Swapping residues in a minibinder against lysozyme

The target is a protein listed as lysozyme, possibly a single domain of it, with this sequence: MIYVSSNEEINYSPKNYVEEVVTNIGMLLKVCKEEQPLNRDFSFDSDLIDKNINVVENRITSQLLEMFRKYEPRAILKTTEIKMTDKHNNDFDIELGIEVINIE

The binder is a helical miniprotein of 85 residues that starts as: SKKRAEAYNKLSPRQKRIFLLAAHVGNQELLKKIKEGKIGEAFEVAAENPKELWEKLKEIAKTDPNLREGVKNLTEEEFKKVFKQ

In silico complex, binder last:
Amino acid sequence: MIYVSSNEEINYSPKNYVEEVVTNIGMLLKVCKEEQPLNRDFSFDSDLIDKNINVVENRITSQLLEMFRKYEPRAILKTTEIKMTDKHNNDFDIELGIEVINIE
Amino acid sequence: SKKRAEAYNKLSPRQKRIFLLAAHVGNQELLKKIKEGKIGEAFEVAAENPKELWEKLKEIAKTDPNLREGVKNLTEEEFKKVFKQ
């Protein structure tokens, strides 16, 4: 399984088949993250923060499944994890677990 | 339309990467069509002003050394050609 994170720099000069797929997934991931719903000022209640993360995770997973199918079918999405990194700025990272396959 | 949706699948691997790169730096309308999976409409939005997308890519490359290296051999003509499908 290959992991792709939203906080990683994108390798815009991929050298092989797997790197090409990873590059494309990294670009798609950043596109999806830019529409993140955690930009709002959420309450300081930890239960509400957890529920909001679950909503965002489900939305991003659904978007990524469609985007993988349309734009990069060589990648299979296996896992999606969201981690809050800075509550003051509502920052979060997305980590994807993917499997790269050959298609023809 | 449906003809344009098939056009993405016929792009070379390099051209597909250029298309996704445009989505990565694109405007709100382009981003919306990409996220919705509306490939034909995304081509139409990008084709309306491909020079604007190109200029934005070049501007970001000034401060992103990975992007700058990745696009150093990419010409405006090659970039725009992707969206002439």

The site on the target combines a loop, running from Glu9 through Tyr12 to Pro14, with a helical surface. There the hydrophobic Met27, Leu28, Val31, Met67 and Tyr71 lie alongside the charged Lys30, Glu34, Glu35 and Lys70. All structures and binding outcomes here come from a prediction model, not from measurement. Each design is made from the best design so far and compared with it.

1. From what the model says, Q28K with I60K likely enhances binding. In helix 3 of the binder, Gln28 has no lasting target contact, whereas Lys28 rests against the target's Glu34, plausibly helped by their opposite charges. Position 60, in helix 4, makes no stable contact before or after. That points to Lys28, though the swaps are not tested separately. Both carry forward.

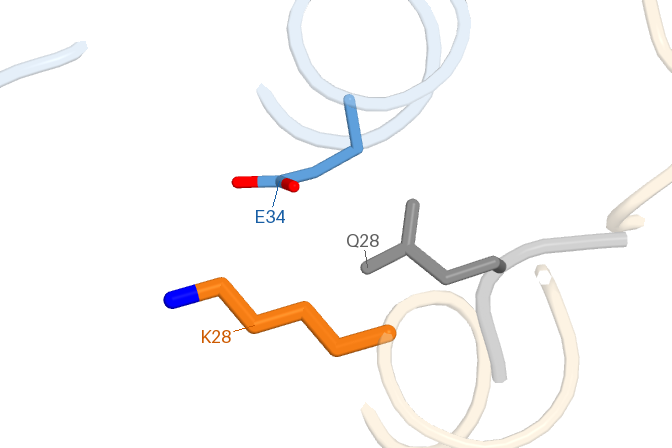
Q28K near the target's Glu34, with the old side chain gray, the new one orange and the target residue blue. Here and below, any dashes link polar atoms that lie close in one sampled model; the text counts only contacts that most of the models share.

2. Scored D64N with L67K; the predicted verdict is strongly detrimental. The binder's Leu67, in helix 5, lies against the target's Tyr12, which Asp64 only grazes from a binder loop. After the swaps, the model cannot place the binder reliably. Trading a hydrophobic partner of that ring for a charged one is the likelier cause.

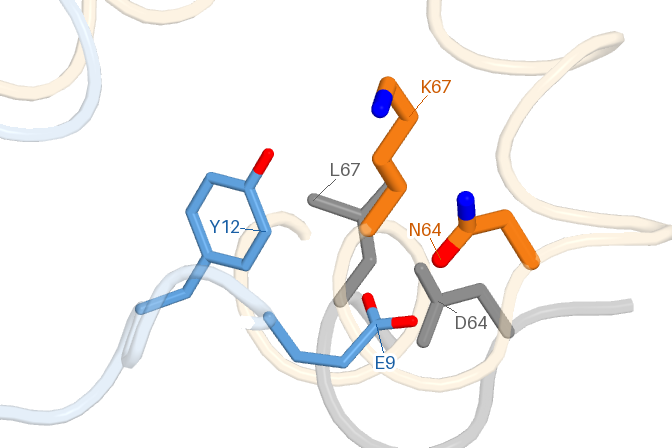
L67K and D64N, with the target's Glu9 and Tyr12.

3. Quick pass on L67E alone: it seems to hurt predicted binding badly. Leucine's contact with the target's Tyr12 again gives way to an uncertain complex. Since designs with either charge here fare poorly, the position probably needs a nonpolar side chain against the ring.

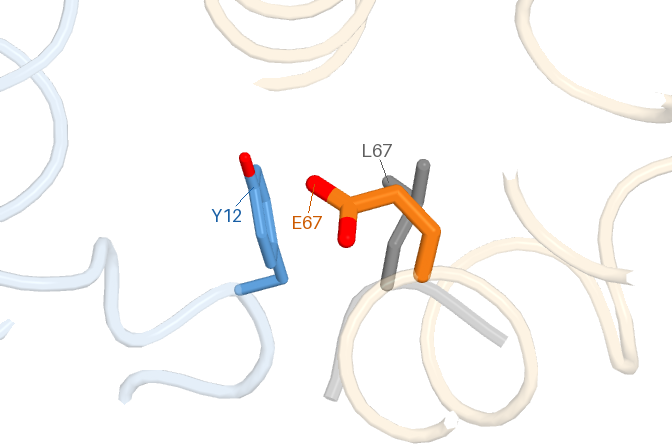
L67E overlaid on the earlier pose, beside the target's Tyr12.

4. According to the model, Y8F with G70V likely diminishes binding sharply. The binder's Tyr8, in helix 1, touches the target's Tyr71 and hydrogen bonds to its backbone, while Gly70, in helix 5, brushes the target's Tyr12 and Ser13. The variant has no convincing docked arrangement. Phenylalanine lacks the hydroxyl and valine may crowd the target loop, so either could be responsible.

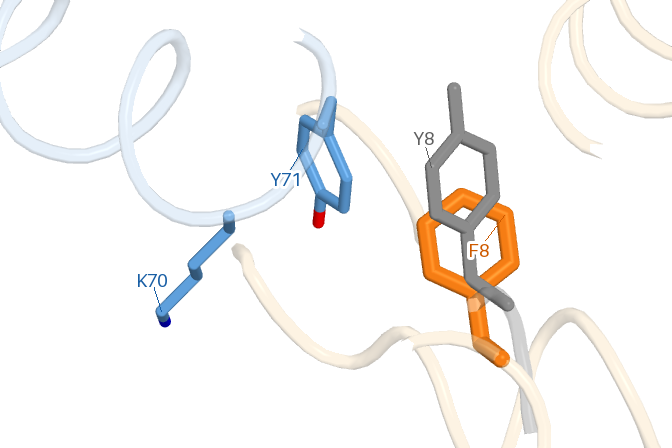
Y8F, with the target's Lys70 and Tyr71.

5. Scored N9E with F43M; the computed verdict is detrimental. Binder position 9, in helix 1, only skims the target's Lys70 either way. Phe43, in helix 4, nestles among the target's Leu28, Val31, Met67 and Tyr71, but Met43 holds none of these contacts. A broad, rigid ring probably fills this patch better than a flexible chain.

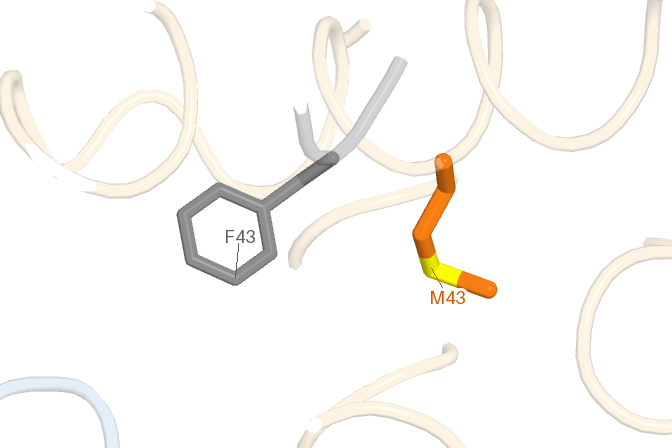
F43M, with no target residue near enough to draw.

6. Quick pass on L20V: it seems to hurt modelled binding a great deal. Leu20 reaches from the binder's helix 2 to the target's Asn24, Met27 and Tyr71, and with valine no dependable complex emerges. Valine is also hydrophobic, so its shorter reach or its poorer fit in a helix may be the trouble.

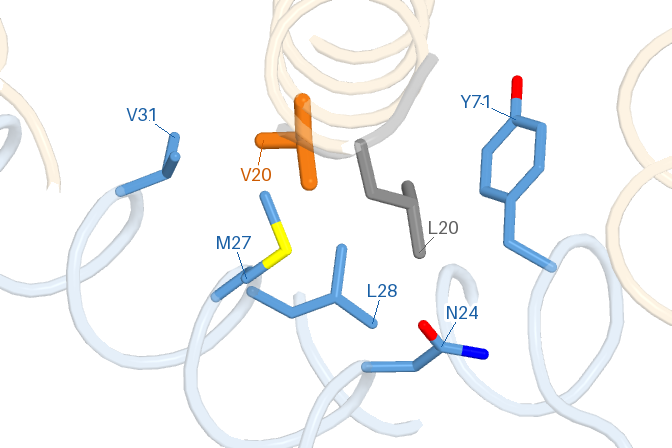
L20V among the target's Asn24, Met27, Leu28, Val31 and Tyr71.

7. The model says R17Q with N66I likely weakens binding severely. The binder's Arg17, in helix 2, leans on the target's Pro14, and Asn66, in helix 5, hydrogen bonds to the target's Glu9. With both replaced, the binder's placement is uncertain. Glutamine is shorter than arginine and isoleucine's side chain cannot hydrogen bond, so both holds on the loop may suffer.

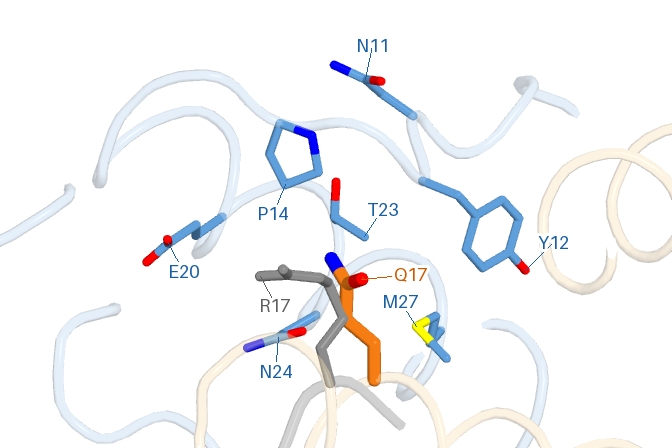
R17Q, with target residues including Tyr12, Pro14, Glu20 and Met27.

8. Scored Y8D with E36D; the predicted verdict is detrimental. The binder's Asp8 hardly reaches the target's Tyr71 and loses tyrosine's hydrogen bond. In helix 3, the shorter Asp36 gives up Glu36's salt bridge to the target's Arg40. New contacts, from binder Arg17 to target Asn24 and binder Ala42 to target Glu35, apparently do not make up for this.

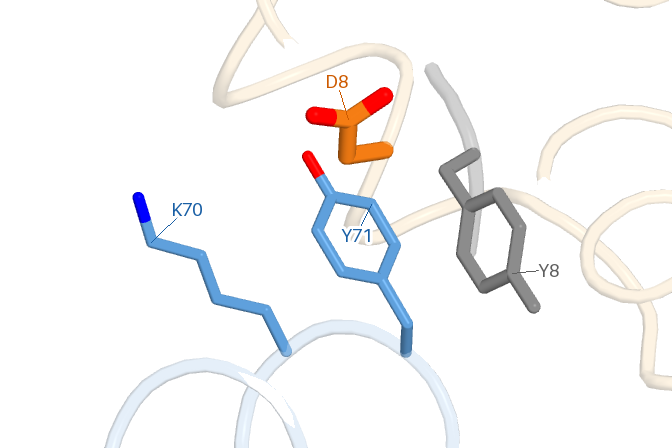
Y8D, with the target's Lys70 and Tyr71.

9. Quick pass on G40E with N66R: the pair seems very damaging to predicted binding. The backbone of the binder's Gly40, in helix 4, hydrogen bonds to the target's Glu35, and Asn66 bonds to the target's Glu9. The variant cannot be docked with confidence. The new glutamate may repel Glu35, or arginine may be too bulky despite a charge that suits Glu9.

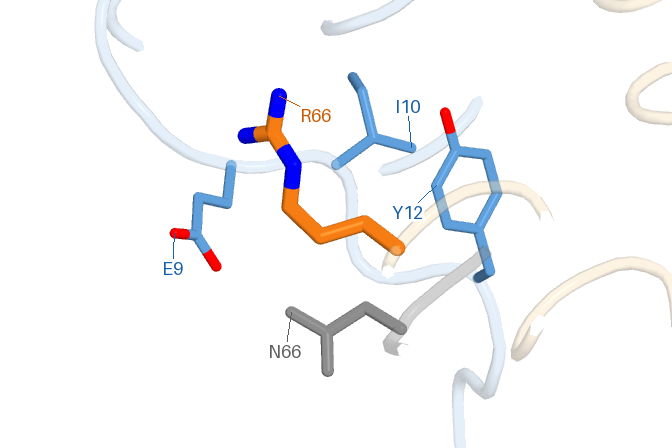
N66R beside the target's Glu9, Ile10 and Tyr12.

10. Going by the model, L21A with H24I likely has little effect on binding. In the binder's helix 2, Ala21 keeps only a trace of leucine's contact with the target's Tyr12 and Met27. Ile24 drops histidine's hydrogen bond and packing with Tyr12, keeps the target's Met27 and Lys30, and adds Val31. Elsewhere, binder Arg17 gains a hydrogen bond to the Tyr12 backbone while binder Tyr8 loses its bond to target Tyr71. Gains and losses may cancel, and this design is set aside.

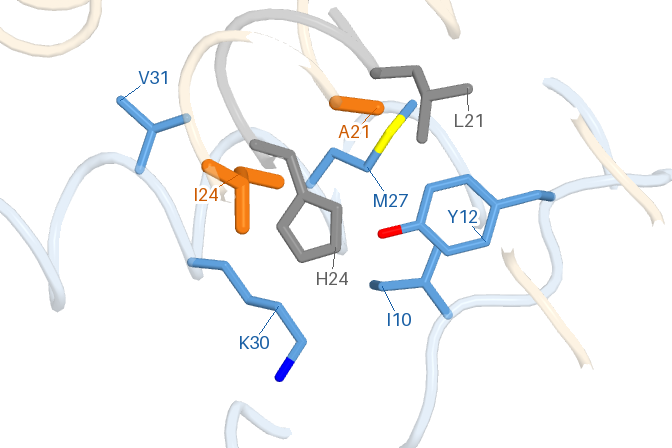
H24I and L21A, with the target's Ile10, Tyr12, Met27, Lys30 and Val31.

11. Scored the L31K variant; the predicted verdict is beneficial. Leu31, in the binder's helix 3, lies against the target's Glu34 but offers nothing to its charge. Lys31 forms a salt bridge with it and also touches the target's Val31, so its long carbon stem and charged tip seem to suit this border of the hydrophobic patch. Binder Leu20 additionally reaches target Leu28, and binder Lys35 reaches target Cys32 and Met67. The swap carries forward.

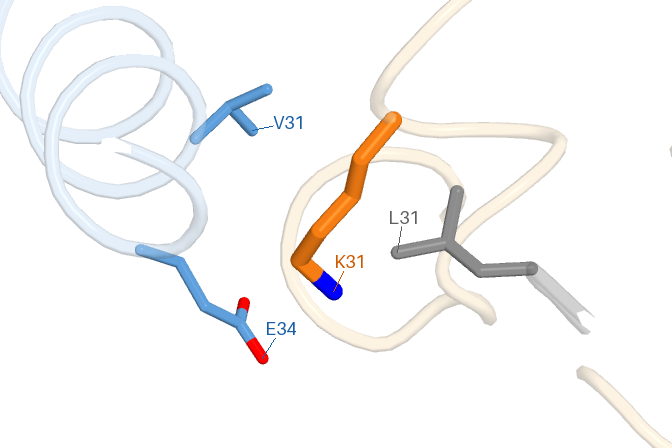
L31K, with the target's Val31 and Glu34.

12. Quick pass on H24I with P50A: the pair seems to help predicted binding. The binder's Ile24 stays on the target's Met27 and Lys30 but gives up histidine's contacts with Ile10 and Tyr12. Binder Asn66 gains a hydrogen bond to the Ile10 backbone and binder Arg17 meets Met27, while binder Leu20 leaves target Tyr71. Position 50 has no steady partner on the target either way, though alanine might stabilize helix 4. H24I also appears in the neutral design 10 and is never tried alone, so the credit stays unassigned. Both swaps carry forward.

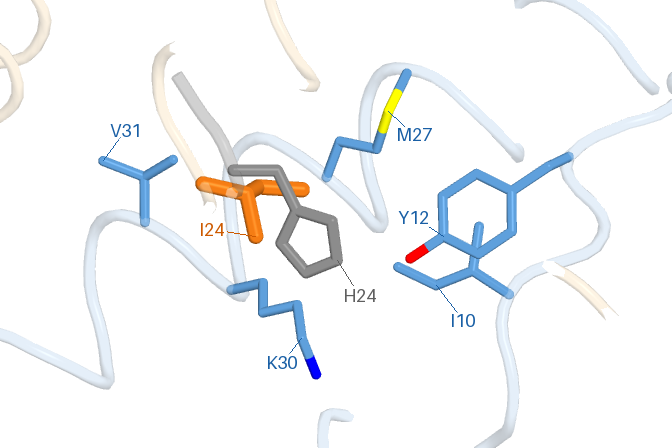
H24I, with the target's Ile10, Tyr12, Met27, Lys30 and Val31.

13. From what the model says, I34K likely diminishes binding greatly. Ile34, in the binder's helix 3, presses against the target's Tyr71 and hydrogen bonds to it through its own backbone. With lysine, no trustworthy pose appears. Unlike the lysine at position 31, this one probably pushes a charge into hydrophobic surroundings.

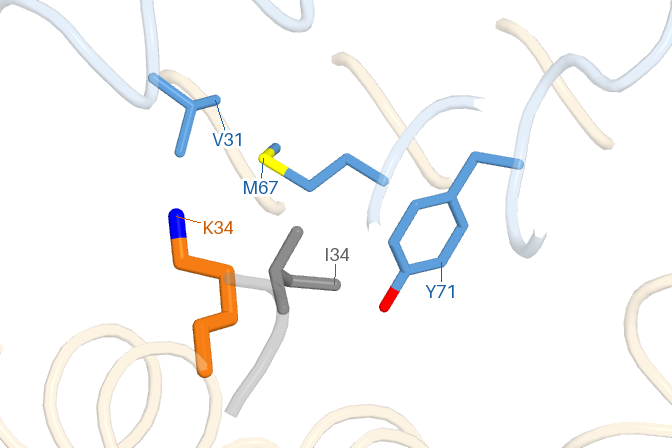
I34K overlaid on the earlier pose, with the target's Val31, Met67 and Tyr71.

14. Scored the D64Y variant; the computed verdict is inconsequential. The binder's loop residue Asp64 makes only glancing contact with the target's Tyr12, and the larger tyrosine finds no lasting partner. The position seems peripheral, and the swap is not kept.

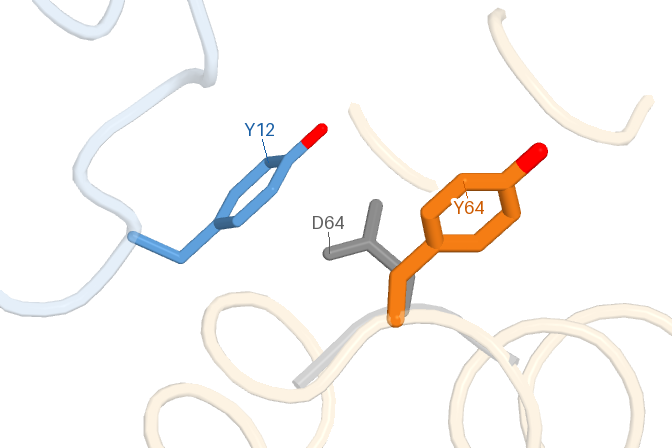
D64Y near the target's Tyr12.

15. Quick pass on I34G: it seems to hurt predicted binding heavily. The binder's Gly34 loses both the packing and the backbone hydrogen bond with the target's Tyr71, and the binder shifts. Its Lys31 and Lys35 come off the target's Val31, and Lys35 also leaves Met67, although binder Asn9 gains a bond to the backbone of target Lys70. Taken with design 13, this suggests that nonpolar bulk here holds helix 3 in place.

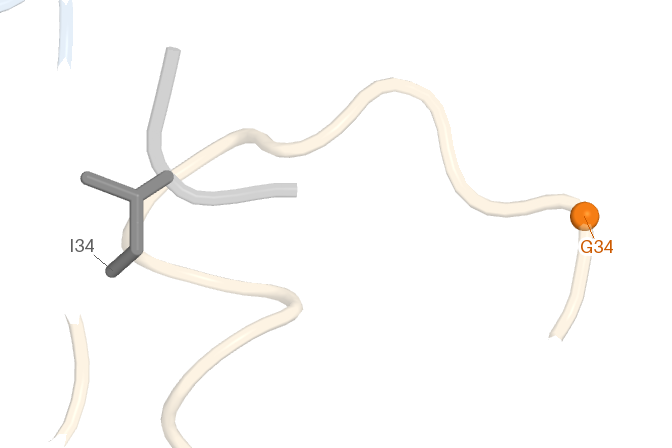
I34G, with no target residue close enough to show.

16. The model indicates that L20A likely weakens binding sharply. The binder's Leu20 now contacts the target's Asn24, Met27 and Leu28, and alanine leaves the complex poorly defined. Alanine suits helices well, so lost reach is the simplest explanation covering both it and valine.

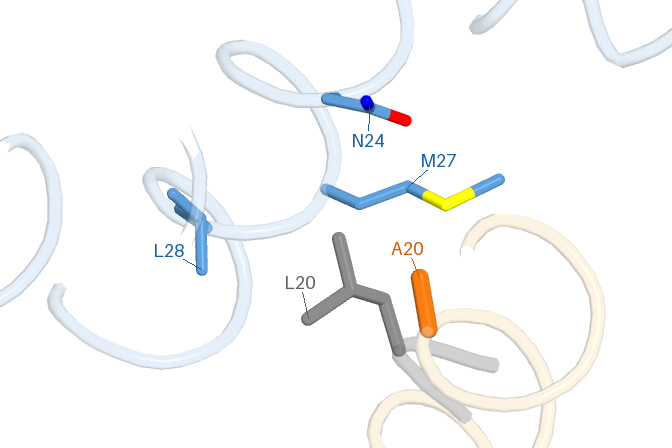
L20A, with the target's Asn24, Met27 and Leu28.

The best overall is design 12, which carries Q28K, I60K, L31K, H24I and P50A. It is predicted to bind far better than the starting design, with a confidently modelled interface. Its sequence is: SKKRAEAYNKLSPRQKRIFLLAAIVGNKELKKKIKEGKIGEAFEVAAENAKELWEKLKEKAKTDPNLREGVKNLTEEEFKKVFKQ

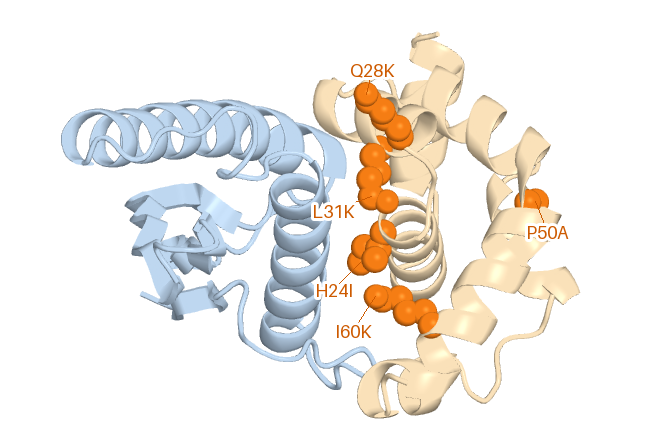
The whole final complex, with the target pale blue, the binder pale orange and the side chains that differ from the start as orange spheres.

For this target, the predictions favor full-sized hydrophobic side chains at the center: binder Leu20 against target Met27 and Leu28, binder Ile34 against target Tyr71, and binder Leu67 against target Tyr12. Paired swaps suggest, less firmly, keeping the binder's Phe43 for its ring, Arg17 for its reach, and Tyr8 and Asn66 for their hydrogen bonds. Binder position 24 accepts histidine or isoleucine, and position 64 accepts aspartate or tyrosine.

At the edge, the predictions favor lysine facing the target's Glu34, most clearly at binder position 31 and possibly at 28. The binder's Lys60 ends up near the like-charged target Lys30, so its presence is no proof that it helps. The changes to avoid are a charge at binder position 67, a shorter side chain at 20, and lysine or glycine at 34.